Target, a histidine kinase from Oscillospiraceae (possibly a single domain of it): MYQGDHKRGSRGLPVSIGGSDELIQRAMIRLAVRRGSFAPDPELGSAFYTLGAVGARDLDAAALSLAHQALTPLAGVSVTGVSCSRTGDRLRVNVTLTVGNETKTLEVNLGI

Starting minibinder, 63 residues: SREEKYEKALKIAVAIIDEIMKEYGSKVSDEELLNFFKELLKDNFPEIDEEVIEEIAQLALSR

The site comprised a target helix bearing Glu22, Gln25, Arg26, Ile29 and Ala32, a loop presenting Val33, Arg34, Phe38 and Asp41, and strands contributing Arg90 and Val108 to Gly111. The binder's first helix lay along the target helix and reached Phe38, while its second covered Val33 and ran toward Arg34 and Arg90. Nothing was measured; all structures and effects on binding were computed.

The first variant, N44L, was superior to the starting design by the score. Asn44, in the binder's second helix, had only grazed target Ala32, Arg90, Val108 and Asn109, whereas leucine settled against Ala32. That nonpolar contact probably explained the gain, and the variant became the baseline.

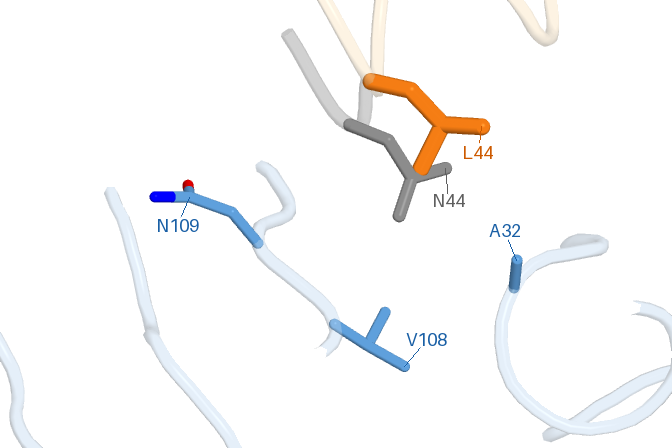
N44L beside target Ala32, Val108 and Asn109, with the old side chain gray, the new one orange and target residues blue. Throughout, dashed lines are the polar contacts of just the one model drawn; the text follows the consensus of the predictions, so the two can differ.

With A15L and L40E, computed binding went down. Binder Ala15 had rested on target Gln25 and binder Leu40 on target Val33, but the variant could not be placed reliably. A carboxylate would suit valine poorly, although the two substitutions could not be judged separately.

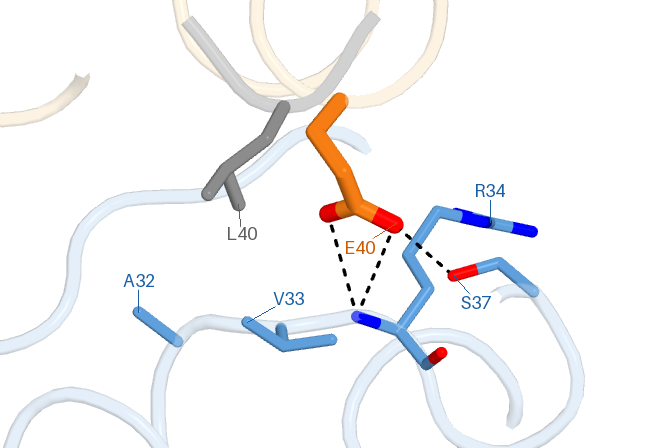
L40E with target Ala32, Val33, Arg34 and Ser37.

E19Y with F36L weakened the modelled interaction. Binder Glu19 had lain on target Ile29 and formed a salt bridge with Arg26, despite the like charge of target Glu22 nearby. Binder Phe36 had spanned target Val33, Ser37 and Phe38. No dependable pose emerged, so either the lost charge pair or the lost ring could have been responsible.

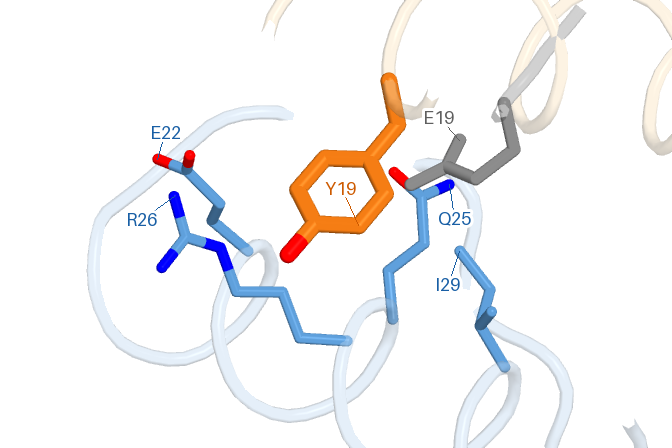
E19Y with target Glu22, Gln25, Arg26 and Ile29.

A15V and L44D together decreased predicted affinity sharply and left the binding mode unresolved. Valine added branching beside target Gln25, while aspartate replaced the leucine on target Ala32, where a partly buried negative charge may have found nothing to compensate it.

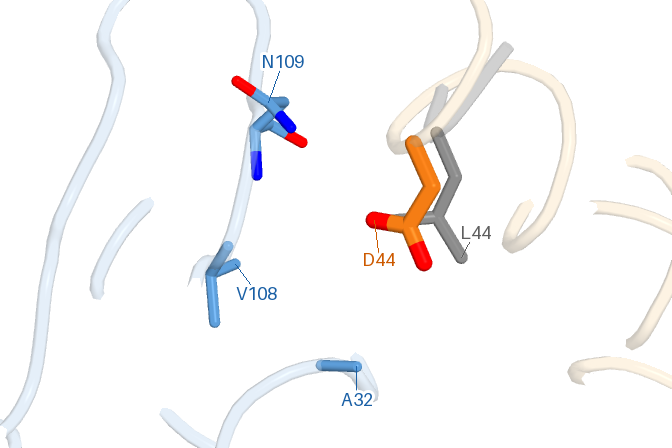
L44D near target Ala32, Val108 and Asn109.

The variant carrying A15Q and Y24N was far inferior by the score. Binder Tyr24 had laid its ring against target Phe38 and hydrogen-bonded to Asp41, and asparagine was probably too short to do both. With no convincing complex to inspect, an effect of the longer side chain facing target Gln25 also remained possible.

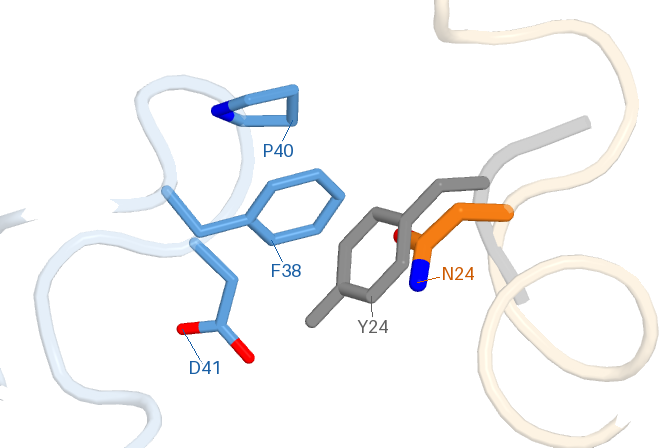
Y24N with target Phe38, Pro40 and Asp41.

Y24I with D43Q was predicted to be very harmful, and the binder's placement became uncertain. Binder Asp43 had formed salt bridges with target Arg34 and Arg90, made backbone hydrogen bonds with Arg90 and Gly111, and touched Leu110. Glutamine lacked the charge for those arginines, while isoleucine offered neither a ring to target Phe38 nor a hydroxyl to Asp41.

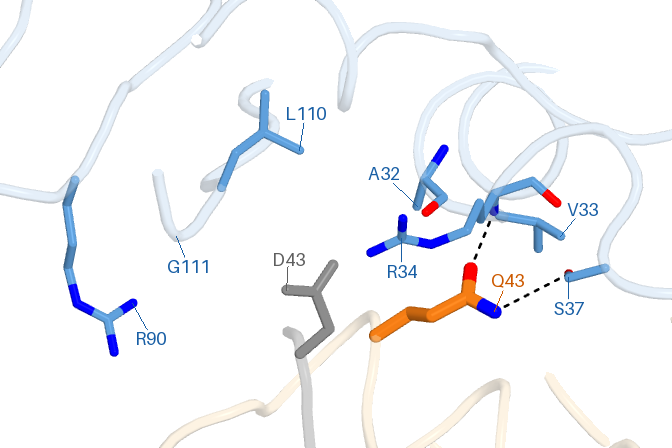
D43Q among target Arg34, Arg90, Leu110 and Gly111.

Computed binding fell steeply with D43V and L44N, again without a trustworthy pose. Restoring asparagine at binder position 44 presumably surrendered the earlier gain at target Ala32, and valine at 43 could not pair with the target's arginines.

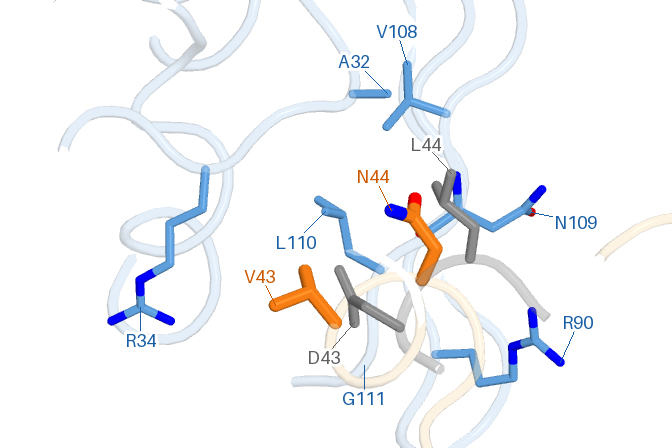
D43V and L44N with target Ala32, Arg34, Arg90 and Asn109.

With I12L and L44K, predicted affinity increased greatly. Binder Lys44 kept the contact with target Ala32 and added hydrogen bonds to the backbone of Ala32 and Asn109. Lysine plausibly suited this spot because its aliphatic stem could pack as leucine had while its amine reached backbone carbonyls, groups that would have repelled aspartate. Neither residue at binder position 12 touched the target consistently, but a contribution from I12L could not be excluded. Although binder Leu40 eased away from target Val33, both substitutions entered the baseline.

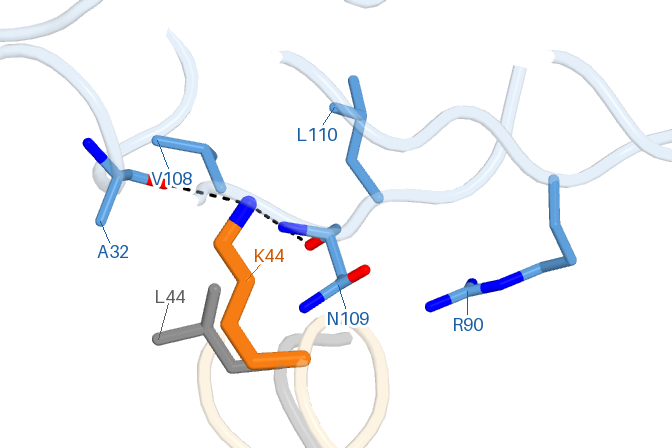
L44K with target Ala32, Arg90, Val108, Asn109 and Leu110.

A15I with D43E made the modelled interaction much weaker. Binder Ile15 met target Gln25, as alanine had. Glu43 retained the salt bridge to target Arg34 and the backbone hydrogen bond with Arg90, but lost the Arg90 salt bridge and the contacts with Leu110 and Gly111. The extra methylene apparently pushed the carboxylate out of register, and a new backbone hydrogen bond between binder Lys44 and target Arg90 did not make up for it.

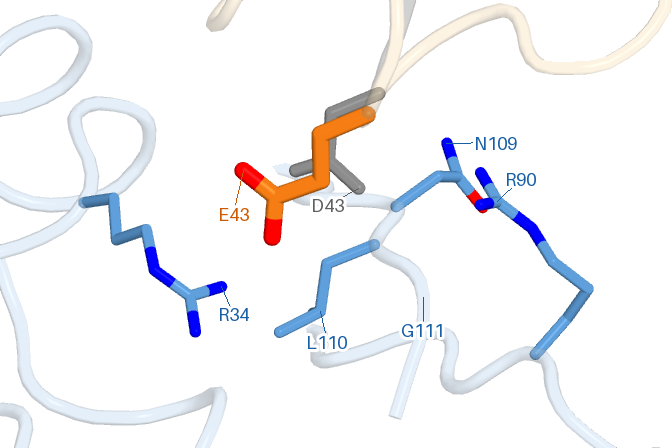
D43E beside target Arg34, Arg90, Leu110 and Gly111.

L40H and K44E sent computed binding far down and gave no well-defined complex. Glutamate could not donate the hydrogen bonds that lysine had made to the backbone of target Ala32 and Asn109, consistent with the earlier aspartate variant. Histidine also put a polar ring where binder Leu40 had skimmed target Ala32 and Val33.

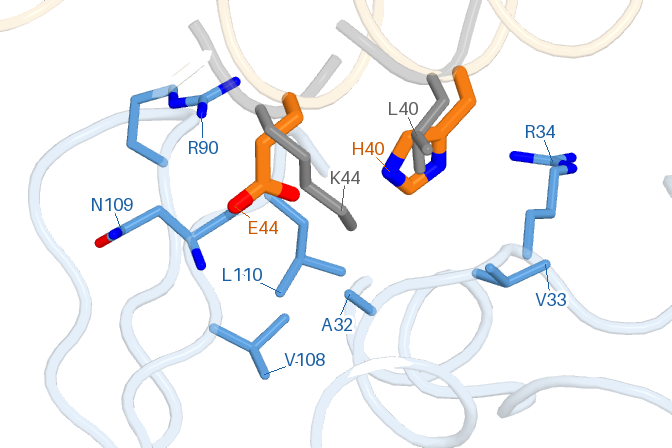
K44E and L40H with target Ala32, Val33, Arg90 and Asn109.

S26D was predicted to be harmless, with essentially no change. Neither serine nor aspartate at this position in the binder's first helix engaged the target persistently, and the substitution was not kept.

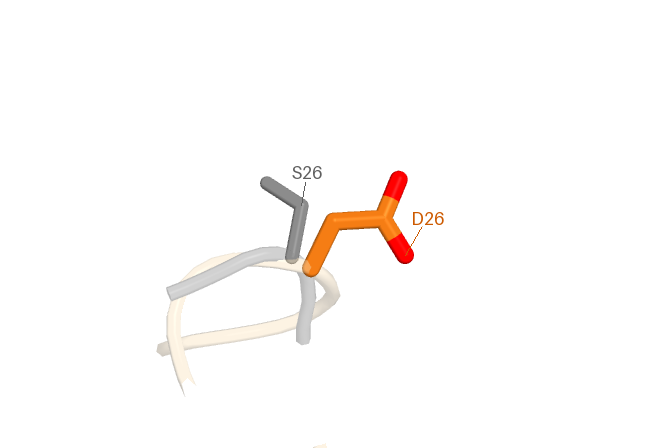
S26D, with no target residue near enough to draw.

A15I combined with E19Y strengthened the modelled interaction. Binder Ile15 now reached target Ile29 as well as Gln25. Tyr19 still lay over target Arg26 and Ile29, giving up the salt bridge but also removing an acid from the neighborhood of target Glu22. Elsewhere, binder Leu40 regained target Val33, and binder Glu23 lost a salt bridge to target Arg30. Better nonpolar cover of the target helix seemed the likely benefit, and both substitutions were carried forward. Each had appeared in an inferior variant, which suggested, without proving, that their earlier partners D43E and F36L had been the liabilities.

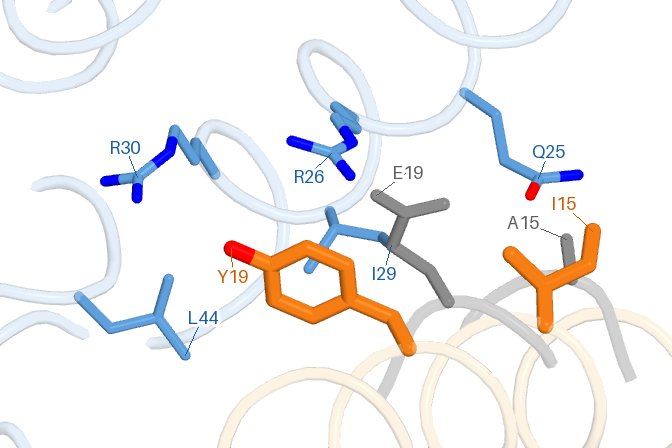
E19Y and A15I with target Gln25, Arg26, Ile29 and Arg30.

F36V with P46D was far inferior to this baseline by the score, and its docking was unreliable. Valine was probably too small to replace the ring of binder Phe36 across target Val33, Ser37 and Phe38. Aspartate might have complemented target Arg90, but it removed the loop proline that had rested there.

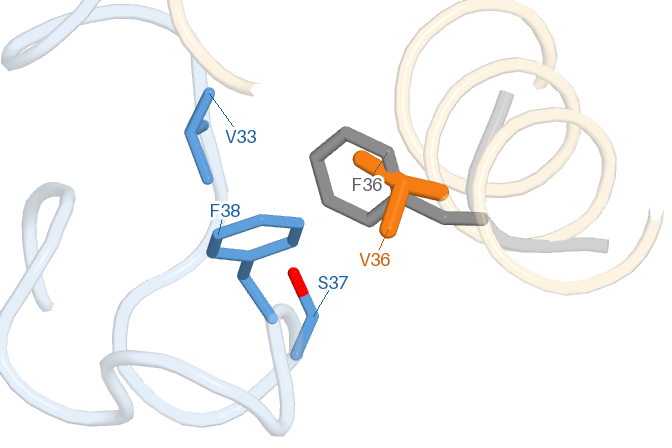
F36V, laid onto the earlier design's pose, with target Val33, Ser37 and Phe38.

K11M and K27F left predicted affinity about where it was. Binder position 11 had no lasting target contact before or after, and Phe27 found none where Lys27 had brushed target Pro40. Binder Ile16 picked up target Val33, but the baseline stood.

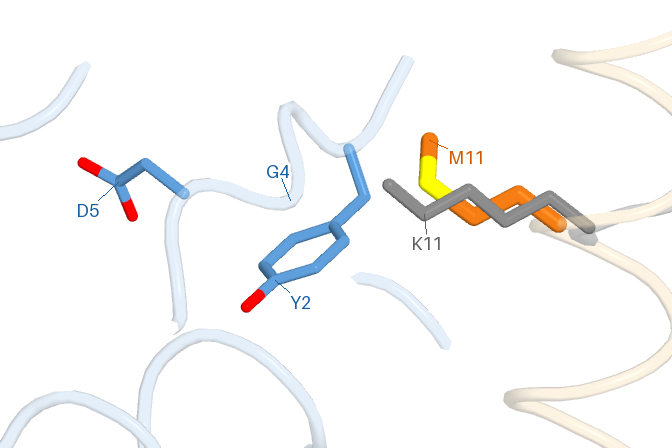
K11M with target Tyr2, Gly4 and Asp5.

I16P alone lowered computed binding drastically. Binder Ile16 had packed against target Ile29 from within the first helix. Proline, lacking an amide hydrogen, probably disrupted that helix as well as the contact, which would explain why no credible pose was found.

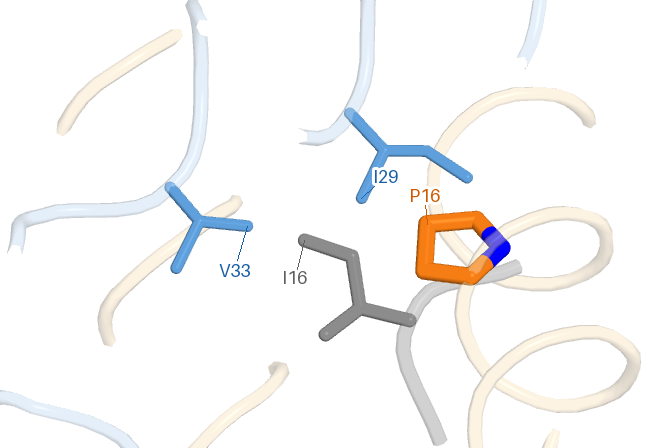
I16P near target Ile29 and Val33.

For Y19K with D43F, predicted affinity decreased markedly and the binder had no settled position. Lysine brought a positive charge to where tyrosine had covered target Arg26 and Ile29. Phenylalanine put a bulky, neutral ring in place of the carboxylate between target Arg34 and Arg90. Either could have been costly.

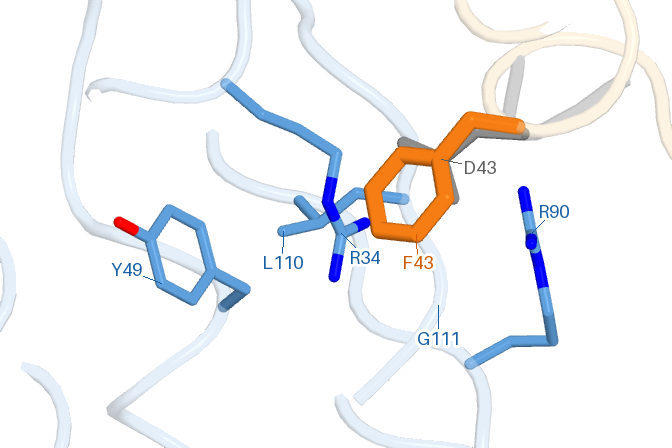
D43F, laid onto the earlier design's pose, with target Arg34, Tyr49, Arg90, Leu110 and Gly111.

P46W was roughly level with the baseline by the score. Tryptophan leaned on target Arg90 from the binder's loop just as proline had, so its larger surface brought no evident advantage, and proline stayed.

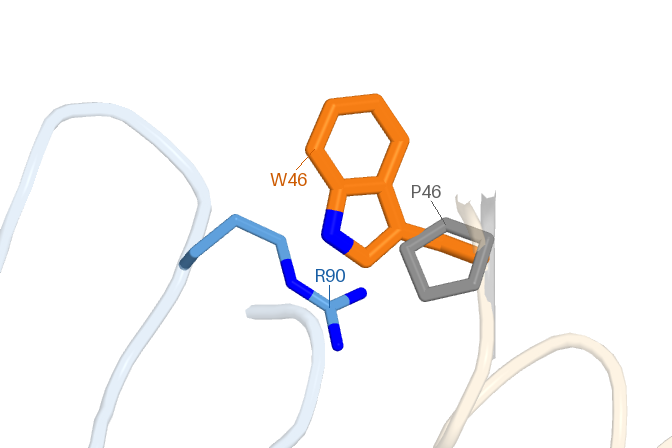
P46W beside target Arg90.

Computed binding went up with E7S and F37L, and both joined the baseline. Neither position 7, in the binder's first helix, nor position 37, in its second, held a steady contact with the target before or after. The contacts therefore did not explain the gain.

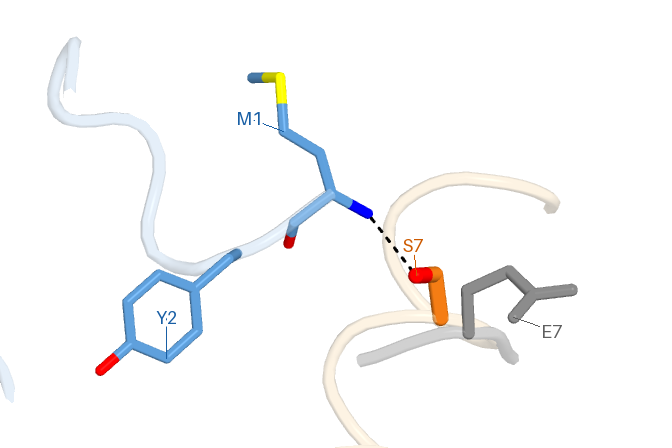
E7S with target Met1 and Tyr2.

L40V with D43E was predicted to be strongly harmful. The shorter Val40 scarcely reached target Val33, and Glu43 only brushed target Arg34 and Leu110, forfeiting the aspartate's salt bridges and hydrogen bonds. Binder Lys44 also lost its bond to target Asn109, and binder Leu12 lost a contact it had by then acquired with target Met28. Binder Tyr19 gained contacts with the target's Arg30 and Leu44, and binder Lys22 escaped the like charge of target Arg26, but these evidently did not offset the loosening along the second helix.

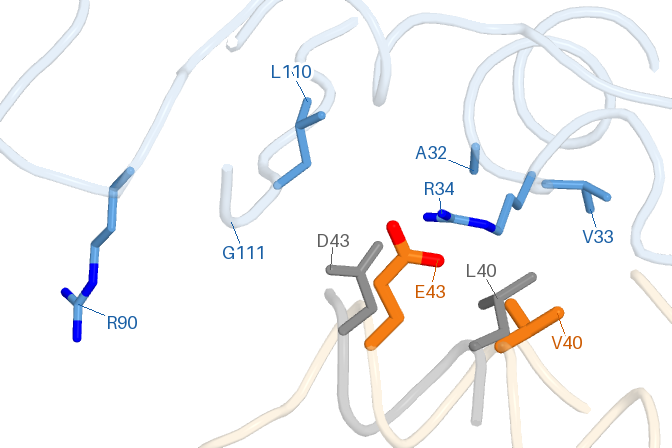
D43E and L40V with target Val33, Arg34, Arg90 and Leu110.

The best design thus carried E7S, I12L, A15I, E19Y, F37L and N44K. It was far superior to the start by the score, and its interface was predicted with confidence.

Final sequence: SREEKYSKALKLAVIIIDYIMKEYGSKVSDEELLNFLKELLKDKFPEIDEEVIEEIAQLALSR

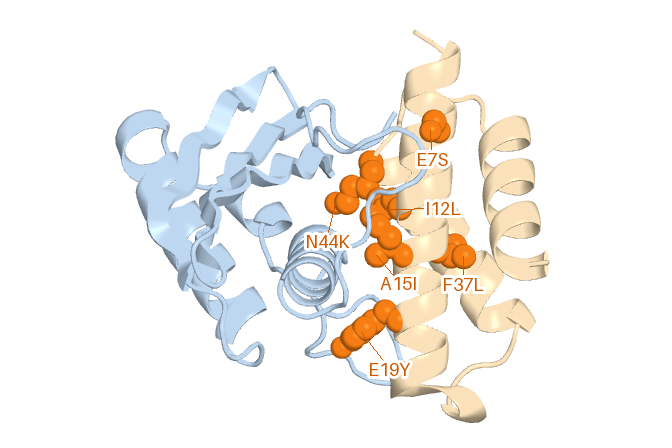
The final complex, with the target pale blue, the binder pale orange and side chains differing from the start as orange spheres.

Against this target, the predictions favored a precise polar anchor on the binder's second helix. Position 43 called for aspartate, a short acid that joined target Arg34 and Arg90 and reached the backbone of Gly111. Every variant replacing it fared far worse, even with glutamate, though each carried another substitution. Position 44 did best with lysine, introduced alongside Leu12, whose long side chain could donate hydrogen bonds to the backbone of target Ala32 and Asn109.

Beside that anchor, the predictions favored nonpolar and aromatic cover: binder Ile15 and Tyr19 over target Ile29, Tyr24 against target Phe38 and Asp41, and Phe36 and Leu40 around target Val33. They disfavored proline at binder position 16 and, with the caution due to paired substitutions, acids at 44, polar or shorter side chains at 40, and loss of the rings at 24 and 36.